The target is the uncharacterized protein MT2650 from Mycobacterium tuberculosis.

Target sequence: MYPCERVGLSFTETAPYLFRNTVDLAITPEQLFEVLADPQAWPRWATVITKVTWTSPEPFGAGTTRIVEMRGGIVGDEEFISWEPFTRMAFRFNECSTRAVGAFAEDYRVQAIPGGCRLTWTMAQKLAGPARPALFVFRPLLNLALRRFLRNLRRYTDARFAAAQQS

Starting nanobody, numbered sequentially along the chain: QLQLVESGGGLVQAGGSMRLSCAASGTSSLLYTGWHRQAPGKQRELVARIFKDYLKYDDSVKGRFTISRDNTKNTVYLQMNSLKVEDTAVYYCAAVPDSNDDGSWNQLYWGQGTQVTVSS

Co-folded model of the target and the binder:
Amino acid sequence: MYPCERVGLSFTETAPYLFRNTVDLAITPEQLFEVLADPQAWPRWATVITKVTWTSPEPFGAGTTRIVEMRGGIVGDEEFISWEPFTRMAFRFNECSTRAVGAFAEDYRVQAIPGGCRLTWTMAQKLAGPARPALFVFRPLLNLALRRFLRNLRRYTDARFAAAQQS
Amino acid sequence: QLQLVESGGGLVQAGGSMRLSCAASGTSSLLYTGWHRQAPGKQRELVARIFKDYLKYDDSVKGRFTISRDNTKNTVYLQMNSLKVEDTAVYYCAAVPDSNDDGSWNQLYWGQGTQVTVSS
Repeated sequence: MYPCERVGLSFTETAPYLFRNTVDLAITPEQLFEVLADPQAWPRWATVITKVTWTSPEPFGAGTTRIVEMRGGIVGDEEFISWEPFTRMAFRFNECSTRAVGAFAEDYRVQAIPGGCRLTWTMAQKLAGPARPALFVFRPLLNLALRRFLRNLRRYTDARFAAAQQS
Repeated sequence: QLQLVESGGGLVQAGGSMRLSCAASGTSSLLYTGWHRQAPGKQRELVARIFKDYLKYDDSVKGRFTISRDNTKNTVYLQMNSLKVEDTAVYYCAAVPDSNDDGSWNQLYWGQGTQVTVSS
């Protein structure tokens, strides 16, 4: 594992590469946080993820940690920099199994709306190493993948909570 | 159910050494093993952990503490050298089982804790 720059919340606004996407979900903010805290849910919607392991006790908060395994054998050691039920969570990488990631953070903002909630997902990156120019060129493909993950999330949450919504 | 039994804590003088042990039962293998500590009035914090082949140490213990695992005994150890008064805390063993035979494969289990007191 290689160290990442230990960034704060401001990095989700100032990072060299920012990806911000929104989805409306037919679930409550409380139900969304149940999904975000569920390690078995993550691979179902963010399909690059293969396994999530929480490594801190509940209750979750700033300083909570988890390990995320991804396709290609990539591993991230994550620390939460915000955990505010049921409006926001954000985390950064403290370490990554590849040197290509200099800094990484995600910010999830949840807003109650009529009929459910709106998730705004920001992914913030600073890349390292000689592949940076190629990774810049492929930014639109990465953003398409992130939008697909949010469609997966909508589909997953619709199915998981369908009985509660219809009863 | 994974059970964790800790041993080896106690009182030690500053500059001394101590070895903590954590025996795991109820599973054949562990995905994650680690030691956390909680000083009075503070949050529980990571000291050292093993995840697969990846080791991590808190910066405050690097070069003084060594985490290791004996897979034949299903036991994790924390060797603590050059102990400081600031190391005084309750030390907790934590683990996640590798097998998912009862739906508990992502669950973090904790020991009851063992007191380590470092006197000057």

All structures and binding changes here are computed predictions, with no confirmation by measurement.

## Mutant 1: Y54->F

In the binder's CDR2, Y54 rests against target M1. Next to the starting design, the Y54->F mutant is predicted to bind slightly worse. The ring still reaches M1, so the missing hydroxyl may help a little, though contacts also shift in CDR3. Y54 stays.

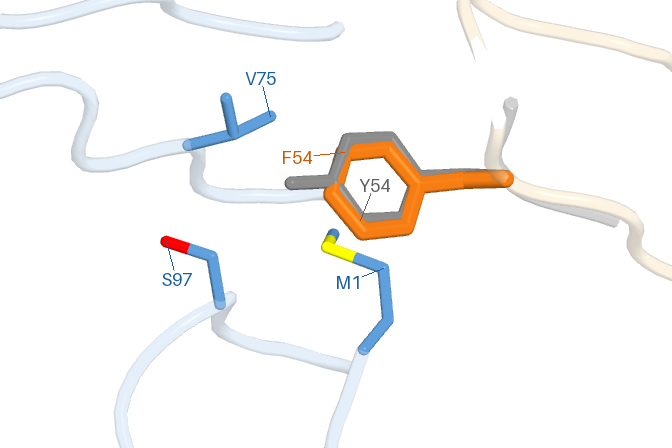
Y54->F with target M1, V75 and S97, showing the old side chain in gray, the new one in orange and target residues in blue. Dashes in these pictures mark polar contacts in a single prediction; the text goes by what most predictions agree on, which may be fewer bonds.

## Mutant 2: N106->Y

N106 in CDR3 touches target P39 and hydrogen-bonds to the backbone of target V52. With N106->Y, the binder is expected to hold the target less tightly. Tyrosine lies against target P39 and Q40 and hydrogen-bonds to D38 and Q40, but these gains apparently do not replace the small amide's fit against the backbone. N106 is kept.

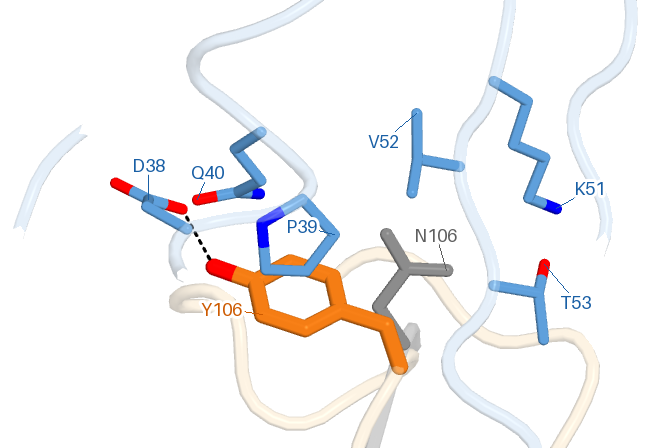
N106->Y among target D38, P39, Q40 and V52.

## Mutant 3: R49->H

R49 in CDR2 forms salt bridges with target D77 and E95. Modelling places R49->H above the starting design, making this the working design. Histidine only grazes target I67 and D77, so the contacts do not explain the gain. Possibly arginine costs more to desolvate and hold in place than its salt bridges repay.

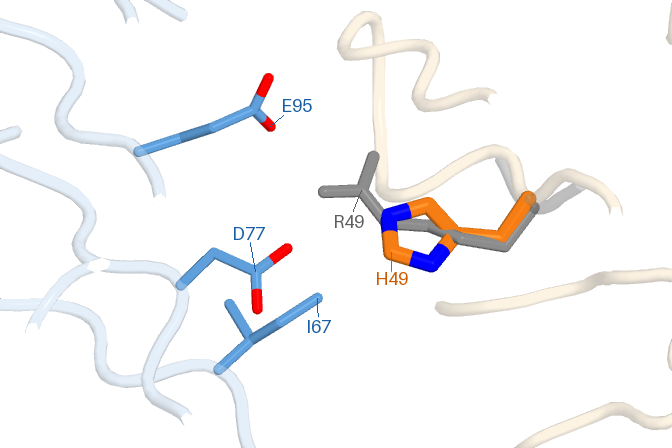
R49->H beside target I67, D77 and E95.

## Mutant 4: K52->R, V96->A, N100->D

K52 in CDR2 pairs with target E69, while in CDR3, V96 leans on target T53 and N100 brushes target K51. Together, the mutations are predicted to make the binder stick slightly more tightly, and all three carry forward.

R52 keeps the salt bridge and also packs against E69, although it approaches the positive charge of target K51. A96 hardly reaches T53, and D100 has no stable partner. Arginine's broader contact with E69 may help, but no mutation here can be credited separately.

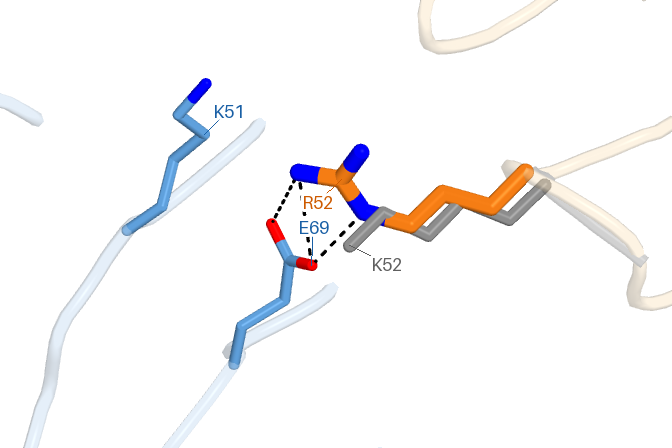
K52->R with target K51 and E69.

## Mutant 5: L31->W, F51->I, D102->N

L31 in CDR1 sits on target T53, F51 in CDR2 covers target T53, I67 and E69, and D102 in CDR3 skims target Q40. The computed effect is a large reduction in binding relative to the working design, so the set is dropped. The binder cannot be placed reliably, leaving no new contacts to read. Extra bulk at 31 and loss of the ring at 51 are both plausible causes.

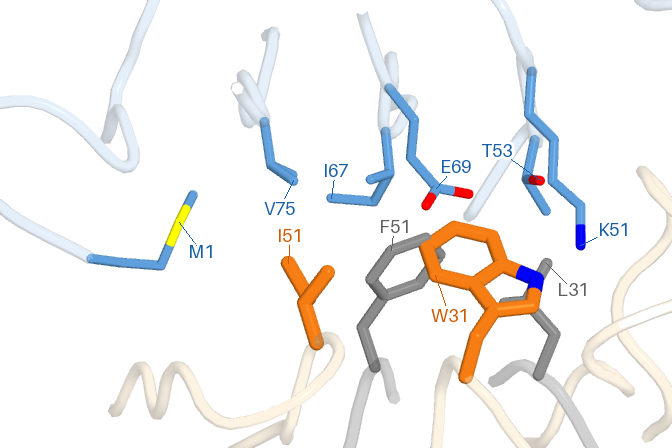
L31->W and F51->I near target K51, T53, I67 and E69.

## Mutant 6: H49->R, R52->Y, D102->P

Binder H49 lightly touches target I67 and D77, binder R52 bridges to target E69, and binder D102 just reaches target Q40. This combination is predicted to underperform the working design by a wide margin and is discarded. No trustworthy complex emerges. Undoing the histidine, removing a salt bridge and constraining CDR3 with proline could each contribute.

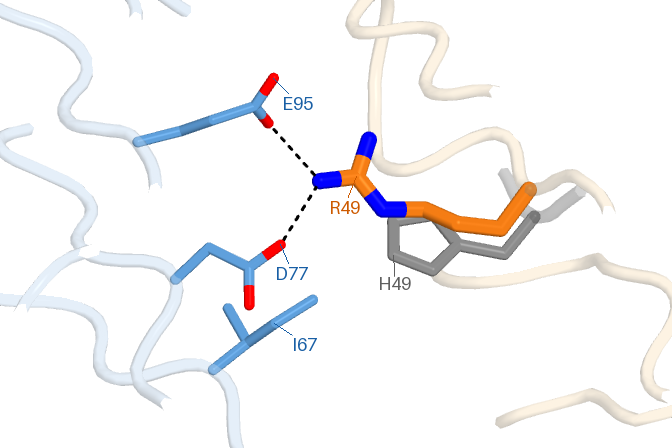
H49->R with target I67, D77 and E95.

## Mutant 7: D102->H

Here binder D102, with its marginal contact to target Q40, changes alone. Compared with the working design, D102->H is predicted to bind about equally well. Histidine finds no lasting partner. Elsewhere, binder N106 gains a hydrogen bond to Q40, while target K51 loses both a salt bridge with binder D98 and an unfavorable approach to binder R52.

D102 stays, but the position looks tolerant, which points toward the other mutations in mutants 5 and 6 without clearing asparagine or proline.

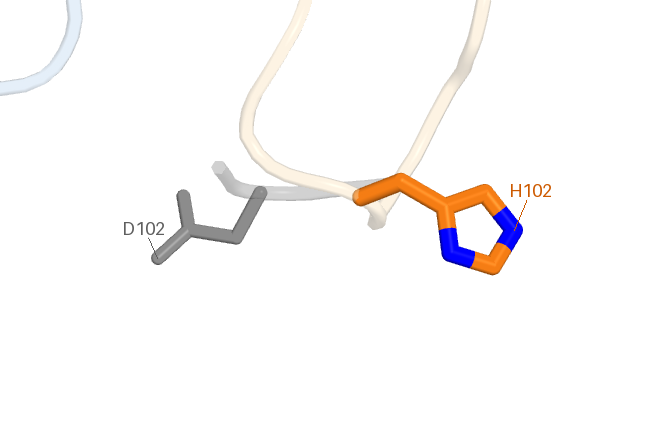
D102->H, with the old binder overlaid on the new pose and no target residue close enough to draw.

## Mutant 8: F51->N

The ring of binder F51 spans the target's strand residues T53, I67 and E69. With F51->N, the modelled binder appears to bind far less tightly, so F51 remains. The mutant has no dependable bound position. A small polar amide probably cannot cover this surface as a ring does, which also fits mutant 5, where isoleucine replaces the ring.

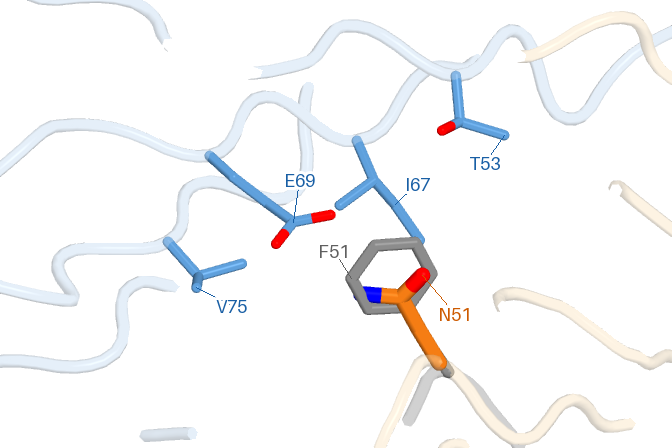
F51->N with target T53, I67, E69 and V75.

## Mutant 9: W105->K

W105 in CDR3 lies against target Q40 and K51. The prediction puts W105->K above the working design, and it is adopted. Lysine makes no persistent target contact, and target K51 again moves away from binder R52 and D98. Those same changes accompany a neutral result in mutant 7, so the contacts leave the gain unexplained. A flexible, charged side chain may simply suit this polar edge better than a large hydrophobic one.

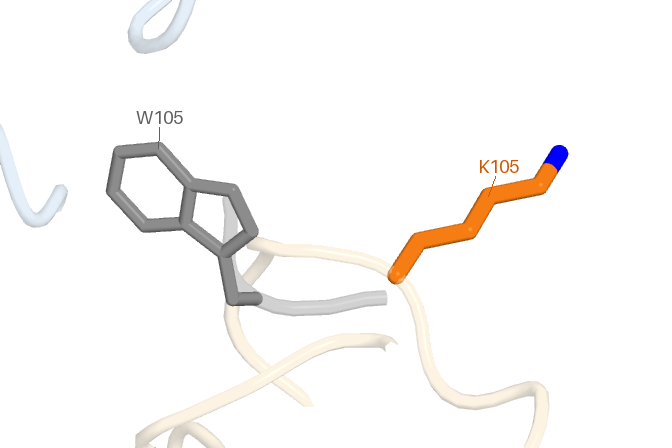
W105->K, with the old binder superposed on the new pose and no target residue within drawing range.

## Mutant 10: R52->N

Binder R52 both packs against target E69 and pairs with its charge. Put simply, R52->N is predicted to make the binder stick far less tightly. Asparagine scarcely reaches E69, and binder L31 and F51 come off target T53. The position likely needs a long, positive side chain, as both lysine and arginine provide. R52 is retained.

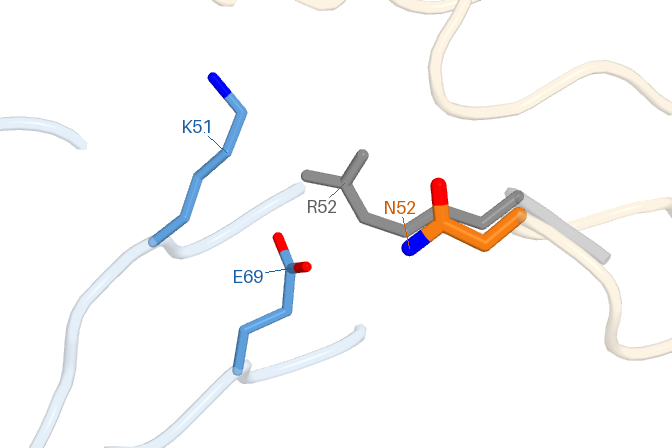
R52->N beside target K51 and E69.

## Mutant 11: Y54->V

Binder Y54 still rests on target M1. Judged against the working design, the predicted effect of Y54->V is a reduction in binding. Valine makes only glancing contact with M1, while binder F51 loses target T53 and binder R52 loses its packing on target E69. Given the milder result with phenylalanine, an aromatic ring's reach seems to matter. Tyrosine stays.

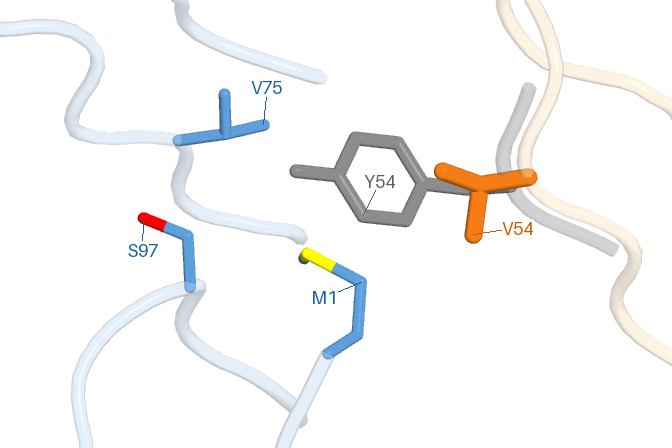
Y54->V with target M1, V75 and S97.

## Mutant 12: K56->H

K56 in CDR2 forms a salt bridge with target D77. In the calculations, K56->H greatly underperforms the working design and is not kept. Histidine hydrogen-bonds to target E95 instead. Being shorter and mostly uncharged, it is probably a poor substitute for lysine at this acidic patch.

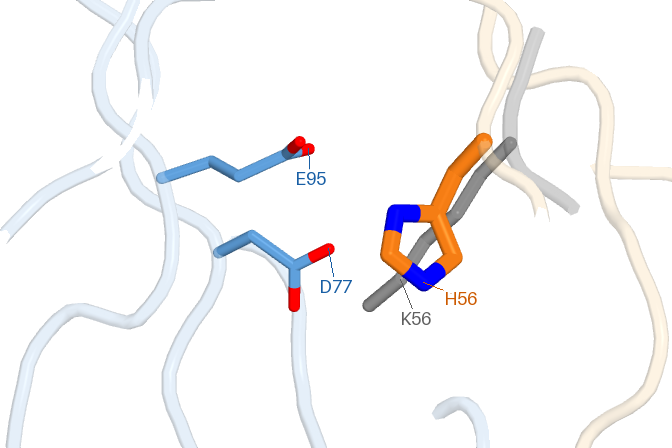
K56->H near target D77 and E95.

## Mutant 13: H49->R, S104->Y, K105->L

Binder H49 grazes target I67 and D77, while S104 and K105 in CDR3 have no consistent target partners. Next to the working design, the triple mutant is predicted to bind worse, and it is set aside.

R49 regains the D77 salt bridge, Y104 brushes target Q40, and L105 remains unengaged. Binder K56 picks up target E95 but nears the positive target R6, and binder L31 and F51 lose target T53. The result agrees with the earlier preferences for H49 and K105, though the three effects cannot be separated.

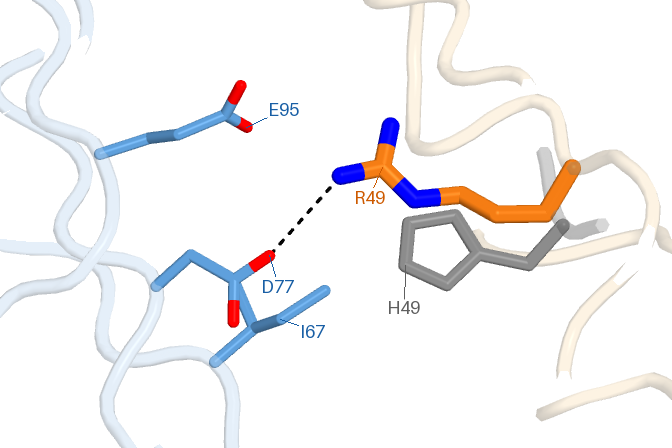
H49->R alongside target I67, D77 and E95.

## Mutant 14: S104->P

Binder S104 has no regular contact with the target. Modelling ranks S104->P below the working design, so serine stays. Proline just touches target Q40, which gains a hydrogen bond to the binder's K105 backbone, and target K51 is again near binder D98 and R52. These contacts offer no clear cause, but proline may restrict the loop unfavorably.

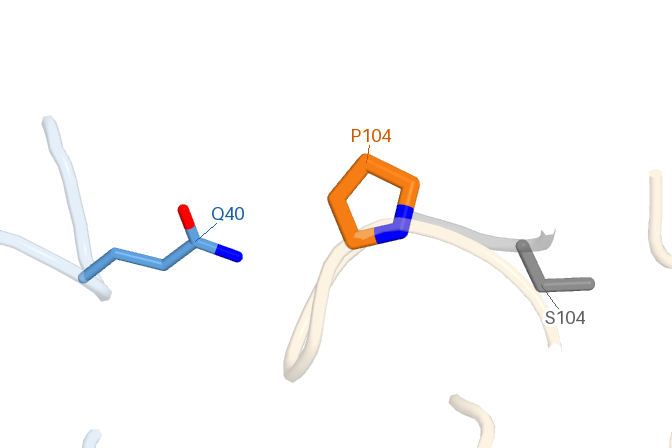
S104->P near target Q40, with the old binder overlaid on the new pose.

## Mutant 15: Y32->Q

Y32 in CDR1 presses against target T55. With Y32->Q, the binder is expected to bind far less tightly, and tyrosine is kept. Glutamine only skims target T53, T55 and I67. Binder L31 and F51 also lose T53, and framework R44 leaves target P57, suggesting that the ring helps seat the surrounding interface.

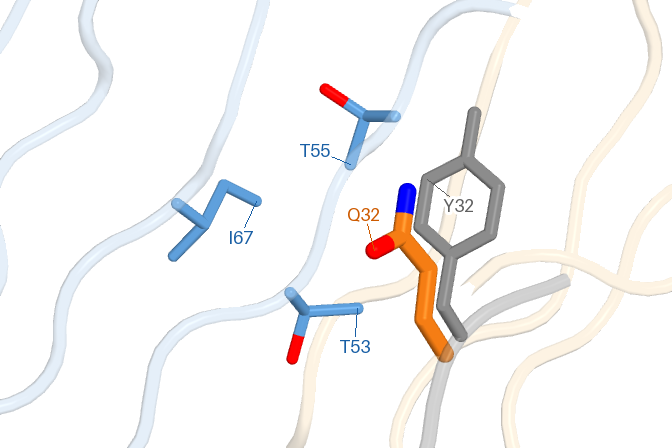
Y32->Q with target T53, T55 and I67.

## Mutant 16: D53->E

D53 sits between two contact residues in CDR2 but has no stable target partner itself. The computed effect of D53->E is roughly neutral, and the working design stands. Glutamate is likewise unengaged, so despite some contact shifts elsewhere, a longer side chain of the same charge probably matters little.

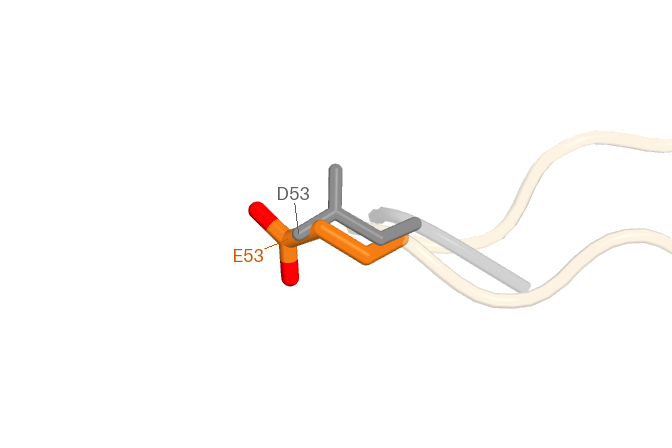
D53->E, with no target residue near enough to show.

## What this target wants

The best design is mutant 9, which carries R49->H, K52->R, V96->A, N100->D and W105->K. Its interface is confidently modelled, and it is predicted to bind far better than the start.

Final sequence: QLQLVESGGGLVQAGGSMRLSCAASGTSSLLYTGWHRQAPGKQRELVAHIFRDYLKYDDSVKGRFTISRDNTKNTVYLQMNSLKVEDTAVYYCAAAPDSDDDGSKNQLYWGQGTQVTVSS

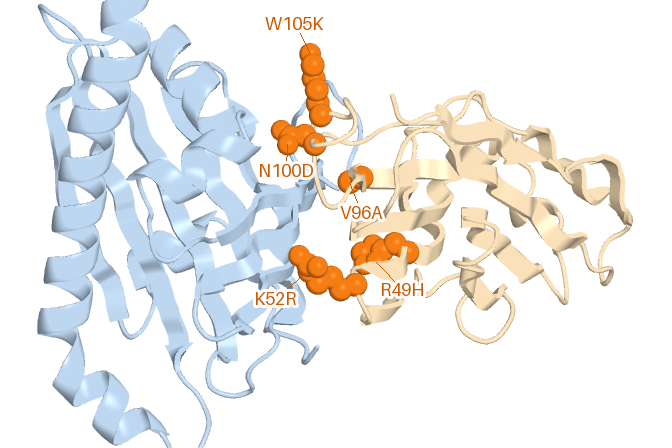
The whole final complex, with the target in pale blue, the binder in pale orange and side chains that differ from the start as orange spheres.

The predictions favor aromatic rings at binder positions 32 and 51, covering target T53, T55, I67 and E69, and another at 54, preferably tyrosine, against target M1. They also favor long, positive side chains at 52 and 56, paired with target E69 and D77. Binder L31, R44, L108 and W110 add packing along the target from K51 to P57, though none is tested alone.

At binder position 49, histidine is preferred to arginine despite the lost salt bridges. In CDR3, the predictions favor lysine over tryptophan at 105 and asparagine over tyrosine at 106, while 53 and 102 tolerate the single changes tried. They argue against proline at 104, and most strongly against polar amides in place of the rings at 32 and 51, or shorter, neutral residues at 52 and 56.